The target is a flavodoxin family protein from Nitrososphaerota.

Target sequence: MDLLVAFKNDAAGHNMAKHISQNMEKDGDMYRGKNFDLIEIDTPAISADWLDEQYDYDGFVFLSKTCS

Starting nanobody (VHH), numbered sequentially along the chain: QVQLVESGGGSVQAGGSLRLSCAASGNISIFYRVGWFRQGPGKEREGVASIRISDGRTYYTDSVKGRFTISQDNAKNTIYLQMNSLKPEDTAMYFCAGRTRAGPLKVLVEEFAYWGRGTQVTVSS

Predicted structure:
């Protein structure tokens, strides 16, 4: 089961990504992990449906917008 | 370890059809996706179509939508590319390739790690 975890391109998103990605390899604009991949998104309107049109994963997880 | 071997290339007149085959020498299920790429004279290799091995979900580049169909034969460990309404601009060396991980839906060369040697398709006017 391959999951894509998306984080927002803001200070909160980057702080979460920094901690999550410590054991992941950066591959272009993505971080590759054992259990999931991680990607930065630039627009607040991105949805699971939009990601499914651009990325080929079994599921999508969005990091919290309220994390600060 | 797993080898991909293309076949079915040849010469055809514009408007004609060809079916390419990509046979896997090992278990094709190691791939997340198998796709077709092509490289025309003086051009860079570009993605054409891909298929997700687990469920058959397909993707096509705009230039071939409606004309090309990618499919799989689970019993024969083989991926097909049916090419209809061929045009001279479809002339290229066609490569089968496999990727073992999820990623972008677009058929990008850098996402695929297993490559066949290619089969030539020539479309004359």

All structures and binding outcomes described here are computed predictions, not measurements.

## Variant 1: E111Y

The replacement E111Y in CDR3 leaves predicted affinity about the same. Binder Glu111 forms a salt bridge with target Arg32 but lies near the like charge of target Asp27. Tyrosine gives up both interactions and rests against target Met30, so the gains and losses may cancel. The starting design remains the baseline.

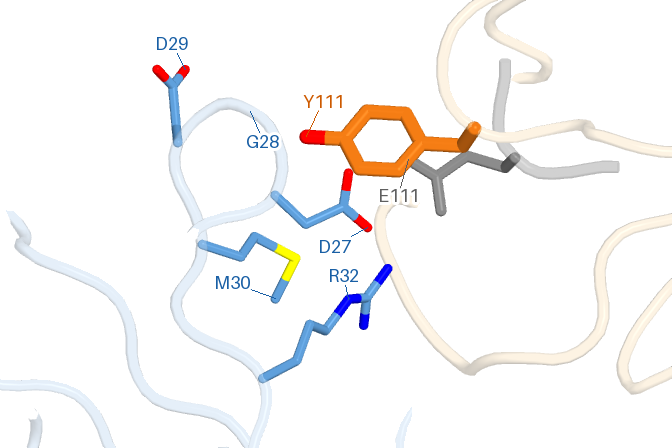
E111Y near target Asp27, Met30 and Arg32, with the old side chain in gray, the new one in orange and target residues in blue. Only one of the repeated predictions is pictured each time, with dashes for its possible hydrogen bonds; a bond that most other predictions lack is treated as absent in the text.

## Variant 2: A102G and E111W

With A102G and E111W, both in CDR3, the variant outperforms the baseline in silico. Binder Ala102 contacts target Asp2 and Tyr57 and makes a backbone hydrogen bond to target Arg32, whereas the glycine backbone bonds to Asp2. The broad ring of binder Trp111 lies against target Met30 and Arg32 and brings no negative charge near Asp27. Either change could contribute, and both are carried into the new baseline.

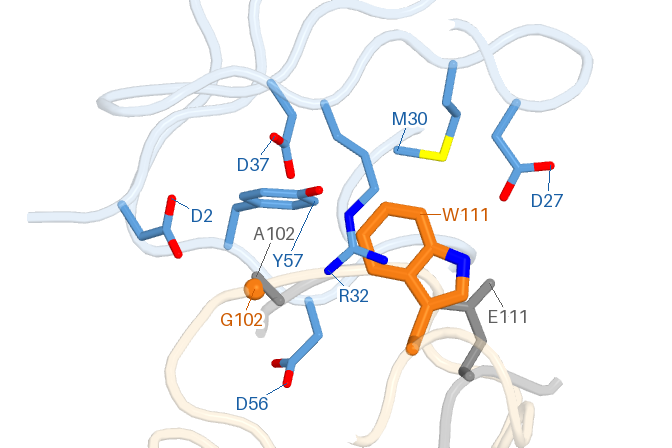
A102G and E111W with target Asp2, Asp27, Met30, Arg32 and Tyr57.

## Variant 3: P104I and L105Y

Computed binding goes down with the CDR3 replacements P104I and L105Y. In the baseline, binder Pro104 sits against target Met30 and Tyr55, while binder Leu105 touches target Gln54 and Asp56 and pairs its backbone with that of Gln54. The variant cannot be placed reliably on the target. Losing proline's rigidity or adding a larger ring beside it may disturb the loop.

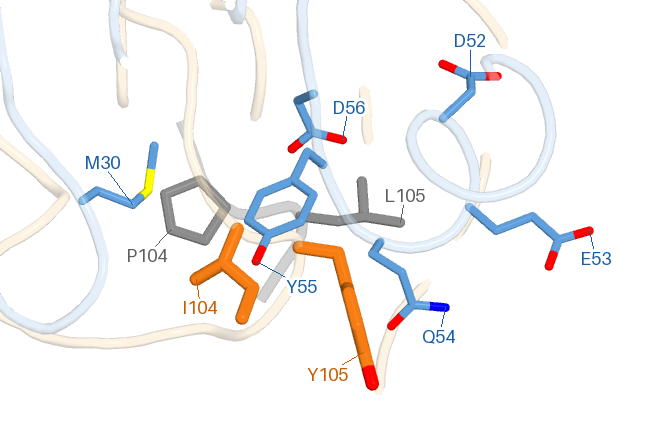
P104I and L105Y with target Met30, Gln54, Tyr55 and Asp56.

## Variant 4: P104G and L105D

When the same positions receive P104G and L105D, predicted affinity decreases sharply. No dependable complex emerges, so the new contacts are unknown. Glycine removes the ring that meets target Met30 and Tyr55, and aspartate puts a negative charge where leucine touched target Asp56. Either could plausibly cause the loss.

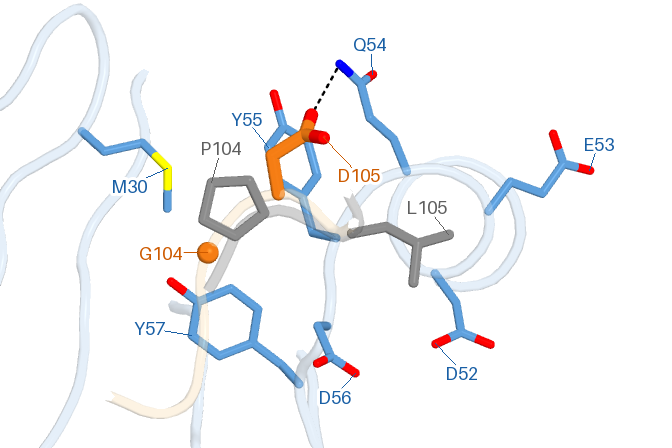
P104G and L105D beside target Met30 and the stretch from Asp52 to Tyr57.

## Variant 5: G102A

Restoring alanine in CDR3 with G102A makes computed binding go down steeply. Binder Gly102 hydrogen-bonds through its backbone to target Asp2, and with one added methyl group the binding mode becomes uncertain. This single replacement shows that glycine matters when binder Trp111 is present, perhaps because it permits a close approach or a backbone shape that alanine disfavors.

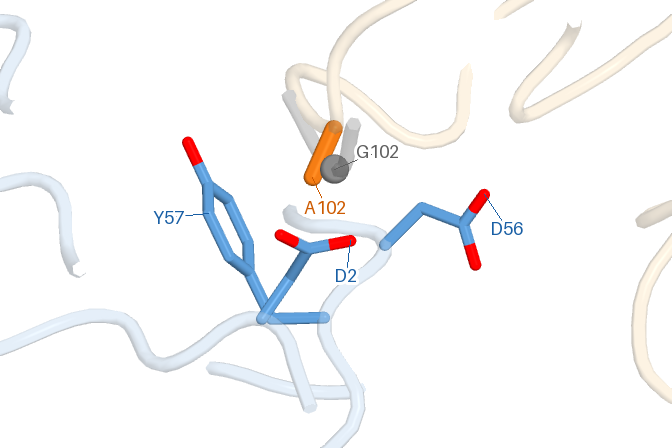
G102A with target Asp2, Asp56 and Tyr57.

## Variant 6: Y32Q and G102D

The variant combining Y32Q in CDR1 with G102D in CDR3 underperforms in silico. Binder Tyr32 normally lies against target Asp56 and Asp58 and hydrogen-bonds to the latter. The new complex is too uncertain to read, but glutamine lacks the aromatic surface, and an aspartate at binder position 102 would probably be repelled by target Asp2.

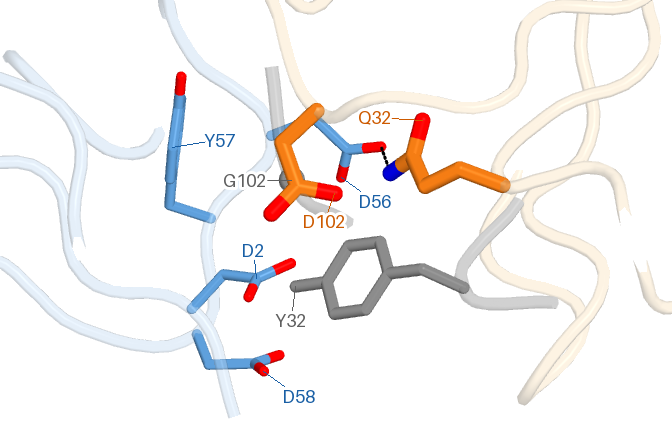
Y32Q and G102D with target Asp2, Asp56, Tyr57 and Asp58.

## Variant 7: R101Y and G103S

Predicted affinity decreases greatly with R101Y and G103S in CDR3. Binder Arg101 forms salt bridges with target Asp2 and Asp37 and bonds to the backbone of target Gly33, while binder Gly103 pairs with the backbone of target Asp56. The variant has no well-defined placement. Tyrosine cannot supply those salt bridges and serine may crowd the backbone pairing, though their effects are not separated.

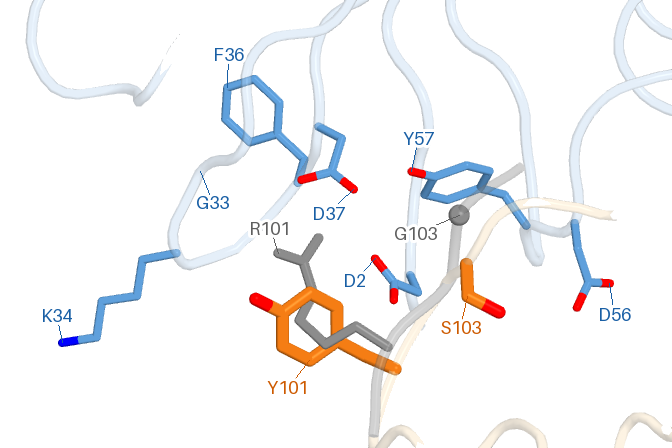
R101Y and G103S laid onto the baseline's pose, near target Asp2, Gly33, Asp37 and Asp56.

## Variant 8: E110S

Computed binding goes up with the CDR3 replacement E110S. Binder Glu110 holds a negative charge close to target Asp27. Serine instead hydrogen-bonds to that aspartate, and its backbone bonds to target Arg32. The gain probably comes from exchanging repulsion for a favorable polar contact, and Ser110 joins the baseline.

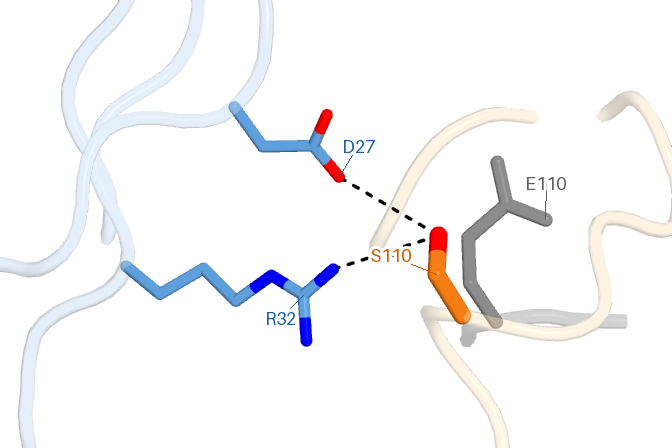
E110S with target Asp27 and Arg32.

## Variant 9: R99Q and W111Y

Together, R99Q and W111Y in CDR3 underperform in silico by a wide margin. Binder Arg99 forms a salt bridge with target Asp56, whereas glutamine finds no lasting partner. Tyrosine at position 111 still meets target Met30 and Arg32 but lacks tryptophan's hydrogen bond to target Asp27. Binder Arg101 also loses its salt bridge to target Asp2, suggesting that the disturbance spreads along the loop.

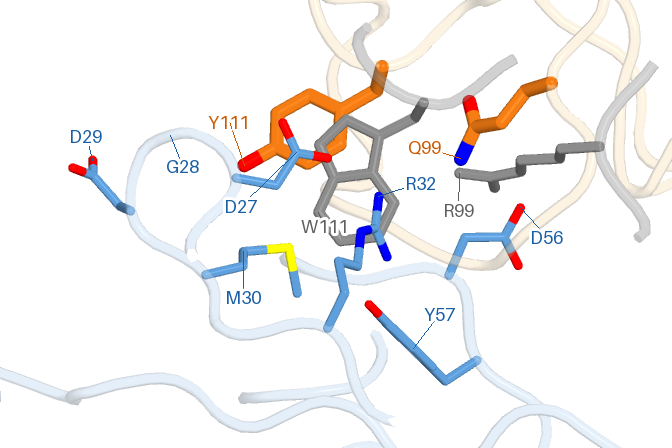
R99Q and W111Y with target Asp27, Met30, Arg32 and Asp56.

## Variant 10: R57Q

With R57Q in CDR2, computed binding is essentially unchanged. Binder Arg57 forms salt bridges with target Asp52 and Asp56 and bonds to the Asp52 backbone, while glutamine only grazes Asp56. The contacts do not explain why this costs so little. The baseline keeps Arg57.

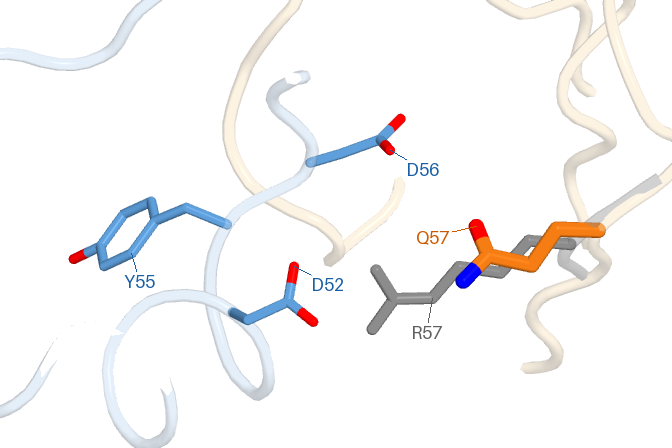
R57Q with target Asp52, Tyr55 and Asp56.

## Variant 11: L105F and S110E

Predicted affinity decreases when CDR3 carries L105F and S110E. Phenylalanine keeps leucine's backbone bond to target Gln54 and extends the packing from target Asp56 to Gln54 and Tyr55, although binder Arg57 loses its hold on target Asp52. Glutamate at position 110 again faces the like charge of target Asp27. Variant 8 makes that reversal a likely cause, and the effect of phenylalanine alone is unresolved.

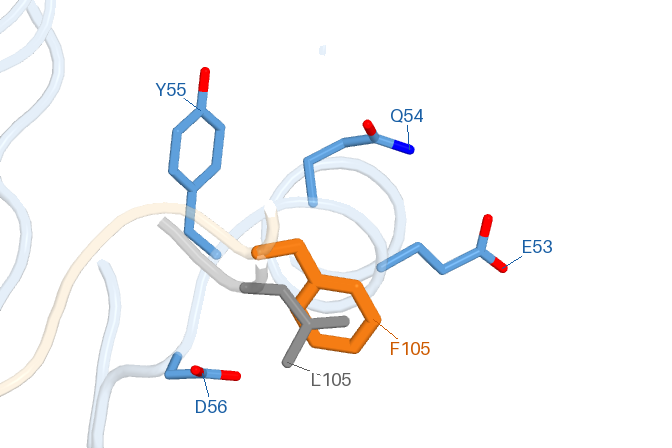
L105F with target Glu53, Gln54, Tyr55 and Asp56.

## Variant 12: V34I

The CDR1 replacement V34I performs on a par with the baseline in silico. Neither valine nor the slightly larger isoleucine makes sustained contact with the target, which fits a neutral result. The replacement is not carried forward.

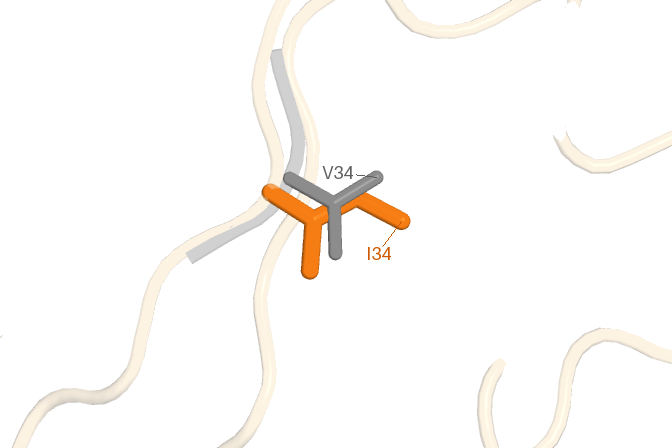
V34I, with no target residue near enough to be drawn.

## Variant 13: G102A and G103E

Replacing the adjacent CDR3 glycines through G102A and G103E sends computed binding far down. Their backbones ordinarily hydrogen-bond to target Asp2, Asp56 and Tyr57, and the variant yields no trustworthy arrangement. Alanine alone is already costly in variant 5. Glutamate may add crowding and repulsion near target Asp56, but its share is unknown.

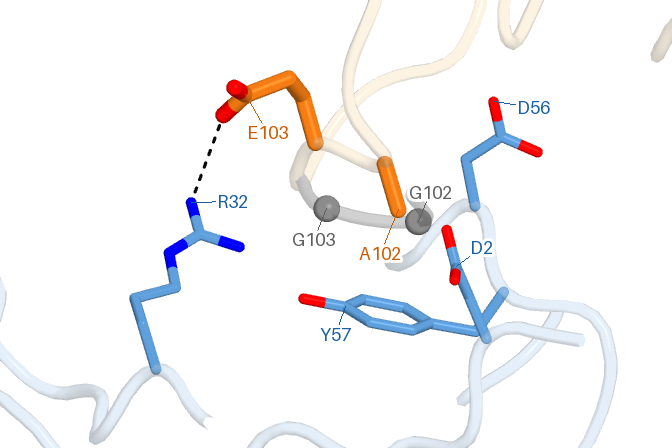
G102A and G103E with target Asp2, Arg32, Asp56 and Tyr57.

## Variant 14: Y32V and W111D

Y32V in CDR1 and W111D in CDR3 produce a large decrease in predicted affinity. Valine still touches target Asp56 but loses tyrosine's packing and hydrogen bonds with target Asp58. Aspartate at position 111 gains a salt bridge to target Arg32, yet it leaves Met30 and sits near the like charge of Asp27. The new ion pair evidently does not offset the combined losses.

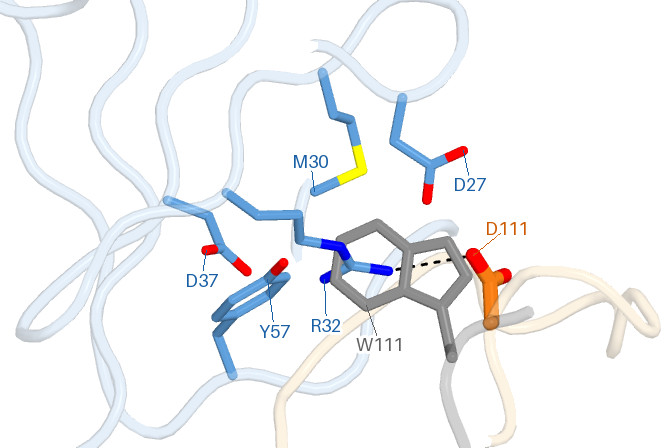
W111D with target Asp27, Met30, Arg32 and Asp37.

## Variant 15: R101F and P104G

A variant with R101F and P104G in CDR3 strongly underperforms in silico. Its position on the target is unresolved. Phenylalanine cannot reproduce arginine's salt bridges to target Asp2 and Asp37, and glycine lacks the proline ring that rests on target Met30 and Tyr55. Lost charge pairing and a looser loop are both plausible causes.

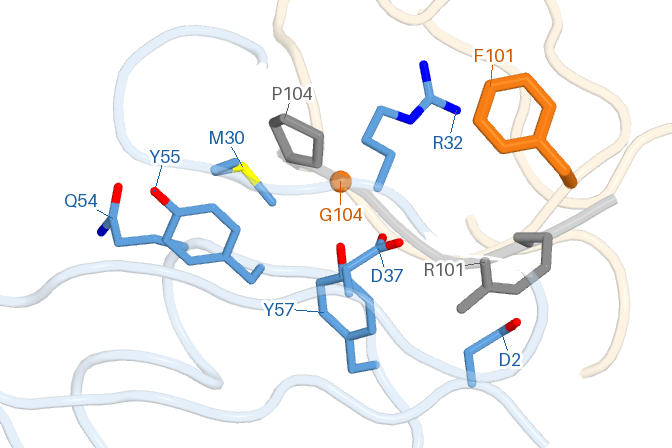
R101F and P104G with target Asp2, Met30, Asp37 and Tyr55.

## Variant 16: R99G and L105E

Computed binding goes down markedly with R99G and L105E in CDR3. Both original residues engage target Asp56, arginine through a salt bridge and leucine through packing. No reliable complex is predicted, but removing a positive charge and adding a negative one would be expected to suit this acidic patch poorly.

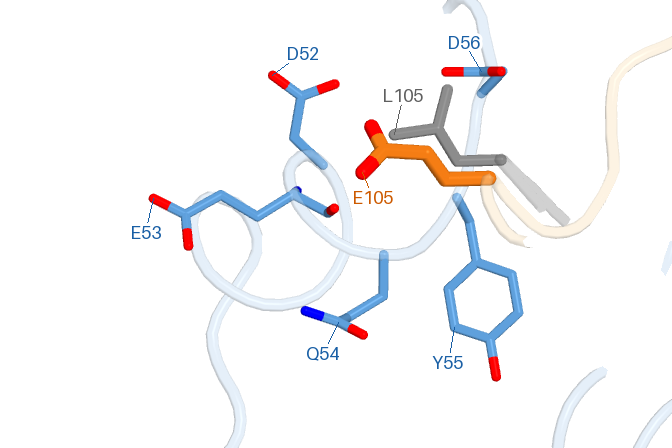
L105E beside the target stretch from Asp52 to Asp56.

## Variant 17: G102A and W111E

Returning two CDR3 positions to their starting residues, through G102A and W111E, greatly decreases predicted affinity. Alanine contacts target Asp2 and Tyr57, and its backbone bond goes to target Arg32 instead of Asp2. Glutamate forms a salt bridge with that arginine but loses tryptophan's packing and its bond to target Asp27. Binder Tyr32 also releases target Asp58. The result broadly mirrors variant 2.

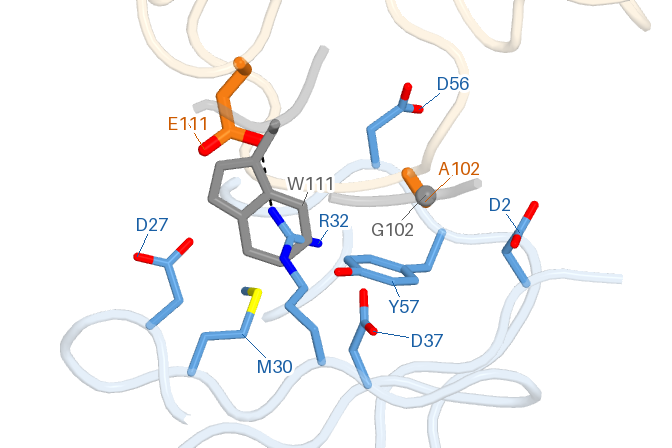
G102A and W111E with target Asp2, Asp27, Met30, Arg32 and Tyr57.

## Variant 18: R99N

With R99N alone in CDR3, the variant underperforms heavily in silico. The short, neutral asparagine loses the salt bridge to target Asp56 and makes no stable contact of its own. As in variant 9, binder Arg101 parts from target Asp2, and binder Ser110 loses its backbone bond to target Arg32. Binder Arg99 therefore appears both to pair with the target and to help position the loop.

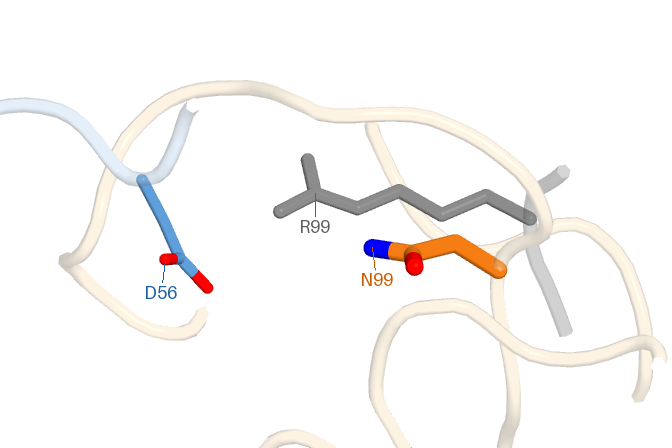
R99N with target Asp56.

## Variant 19: Y32R and R52A

Predicted affinity increases with Y32R in CDR1 and R52A in CDR2. Where tyrosine hydrogen-bonded to target Asp58, binder Arg32 forms salt bridges with target Asp2, Asp56 and Asp58, lies against Tyr57 and bonds to the Asp56 backbone. Alanine at position 52 gives up a salt bridge to target Asp56. A positive charge seems better placed within this acidic cluster, although neither replacement is tested alone. Both are kept.

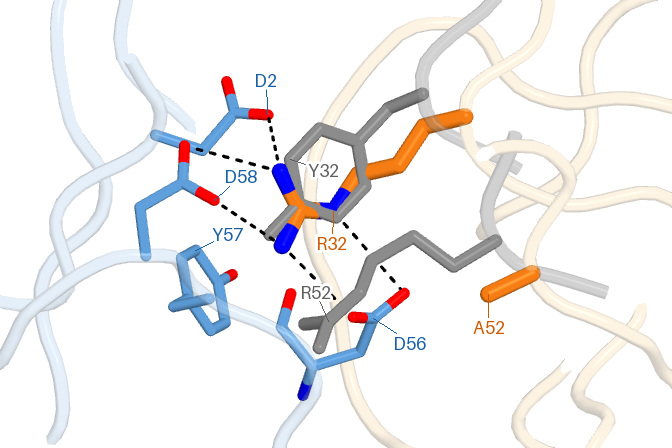
Y32R and R52A with target Asp2, Asp56, Tyr57 and Asp58.

## The resulting design

Variant 19 is the best design overall and far outperforms the starting nanobody in silico, with a confidently predicted interface. It carries Y32R, R52A, A102G, E110S and E111W.

Final sequence: QVQLVESGGGSVQAGGSLRLSCAASGNISIFRRVGWFRQGPGKEREGVASIAISDGRTYYTDSVKGRFTISQDNAKNTIYLQMNSLKPEDTAMYFCAGRTRGGPLKVLVSWFAYWGRGTQVTVSS

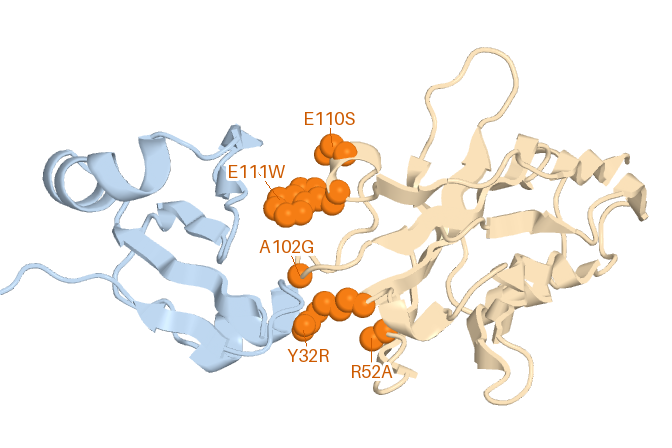
The whole final complex, with the target in pale blue, the binder in pale orange and side chains that differ from the start as orange spheres.

## What the target wants from a binder

The predictions favor well-placed positive charges against this largely acidic surface. Binder Arg99, paired with target Asp56, has the most direct support. Binder Arg32 among target Asp2, Asp56 and Asp58, and binder Arg101 at target Asp37, are supported by paired replacements only. Not every salt bridge is needed, since binder Arg57 can become glutamine with little predicted effect.

In CDR3, the predictions favor glycines at 102 and 103, whose backbones bond to the target, followed by Pro104 and Leu105 for nonpolar packing over target Met30 and Gln54 to Asp56. Of these four positions, only 102 is tested alone. Further along, a small neutral hydrogen-bonding residue, serine, suits position 110, and tryptophan at 111 covers target Met30 and Arg32 while bonding to Asp27.

The predictions disfavor acidic residues at binder positions 102, 103, 105, 110 and 111, although most of that evidence comes from paired replacements. They also argue against enlarging the two glycines, replacing Pro104, or removing the positive charge at position 99 or 101.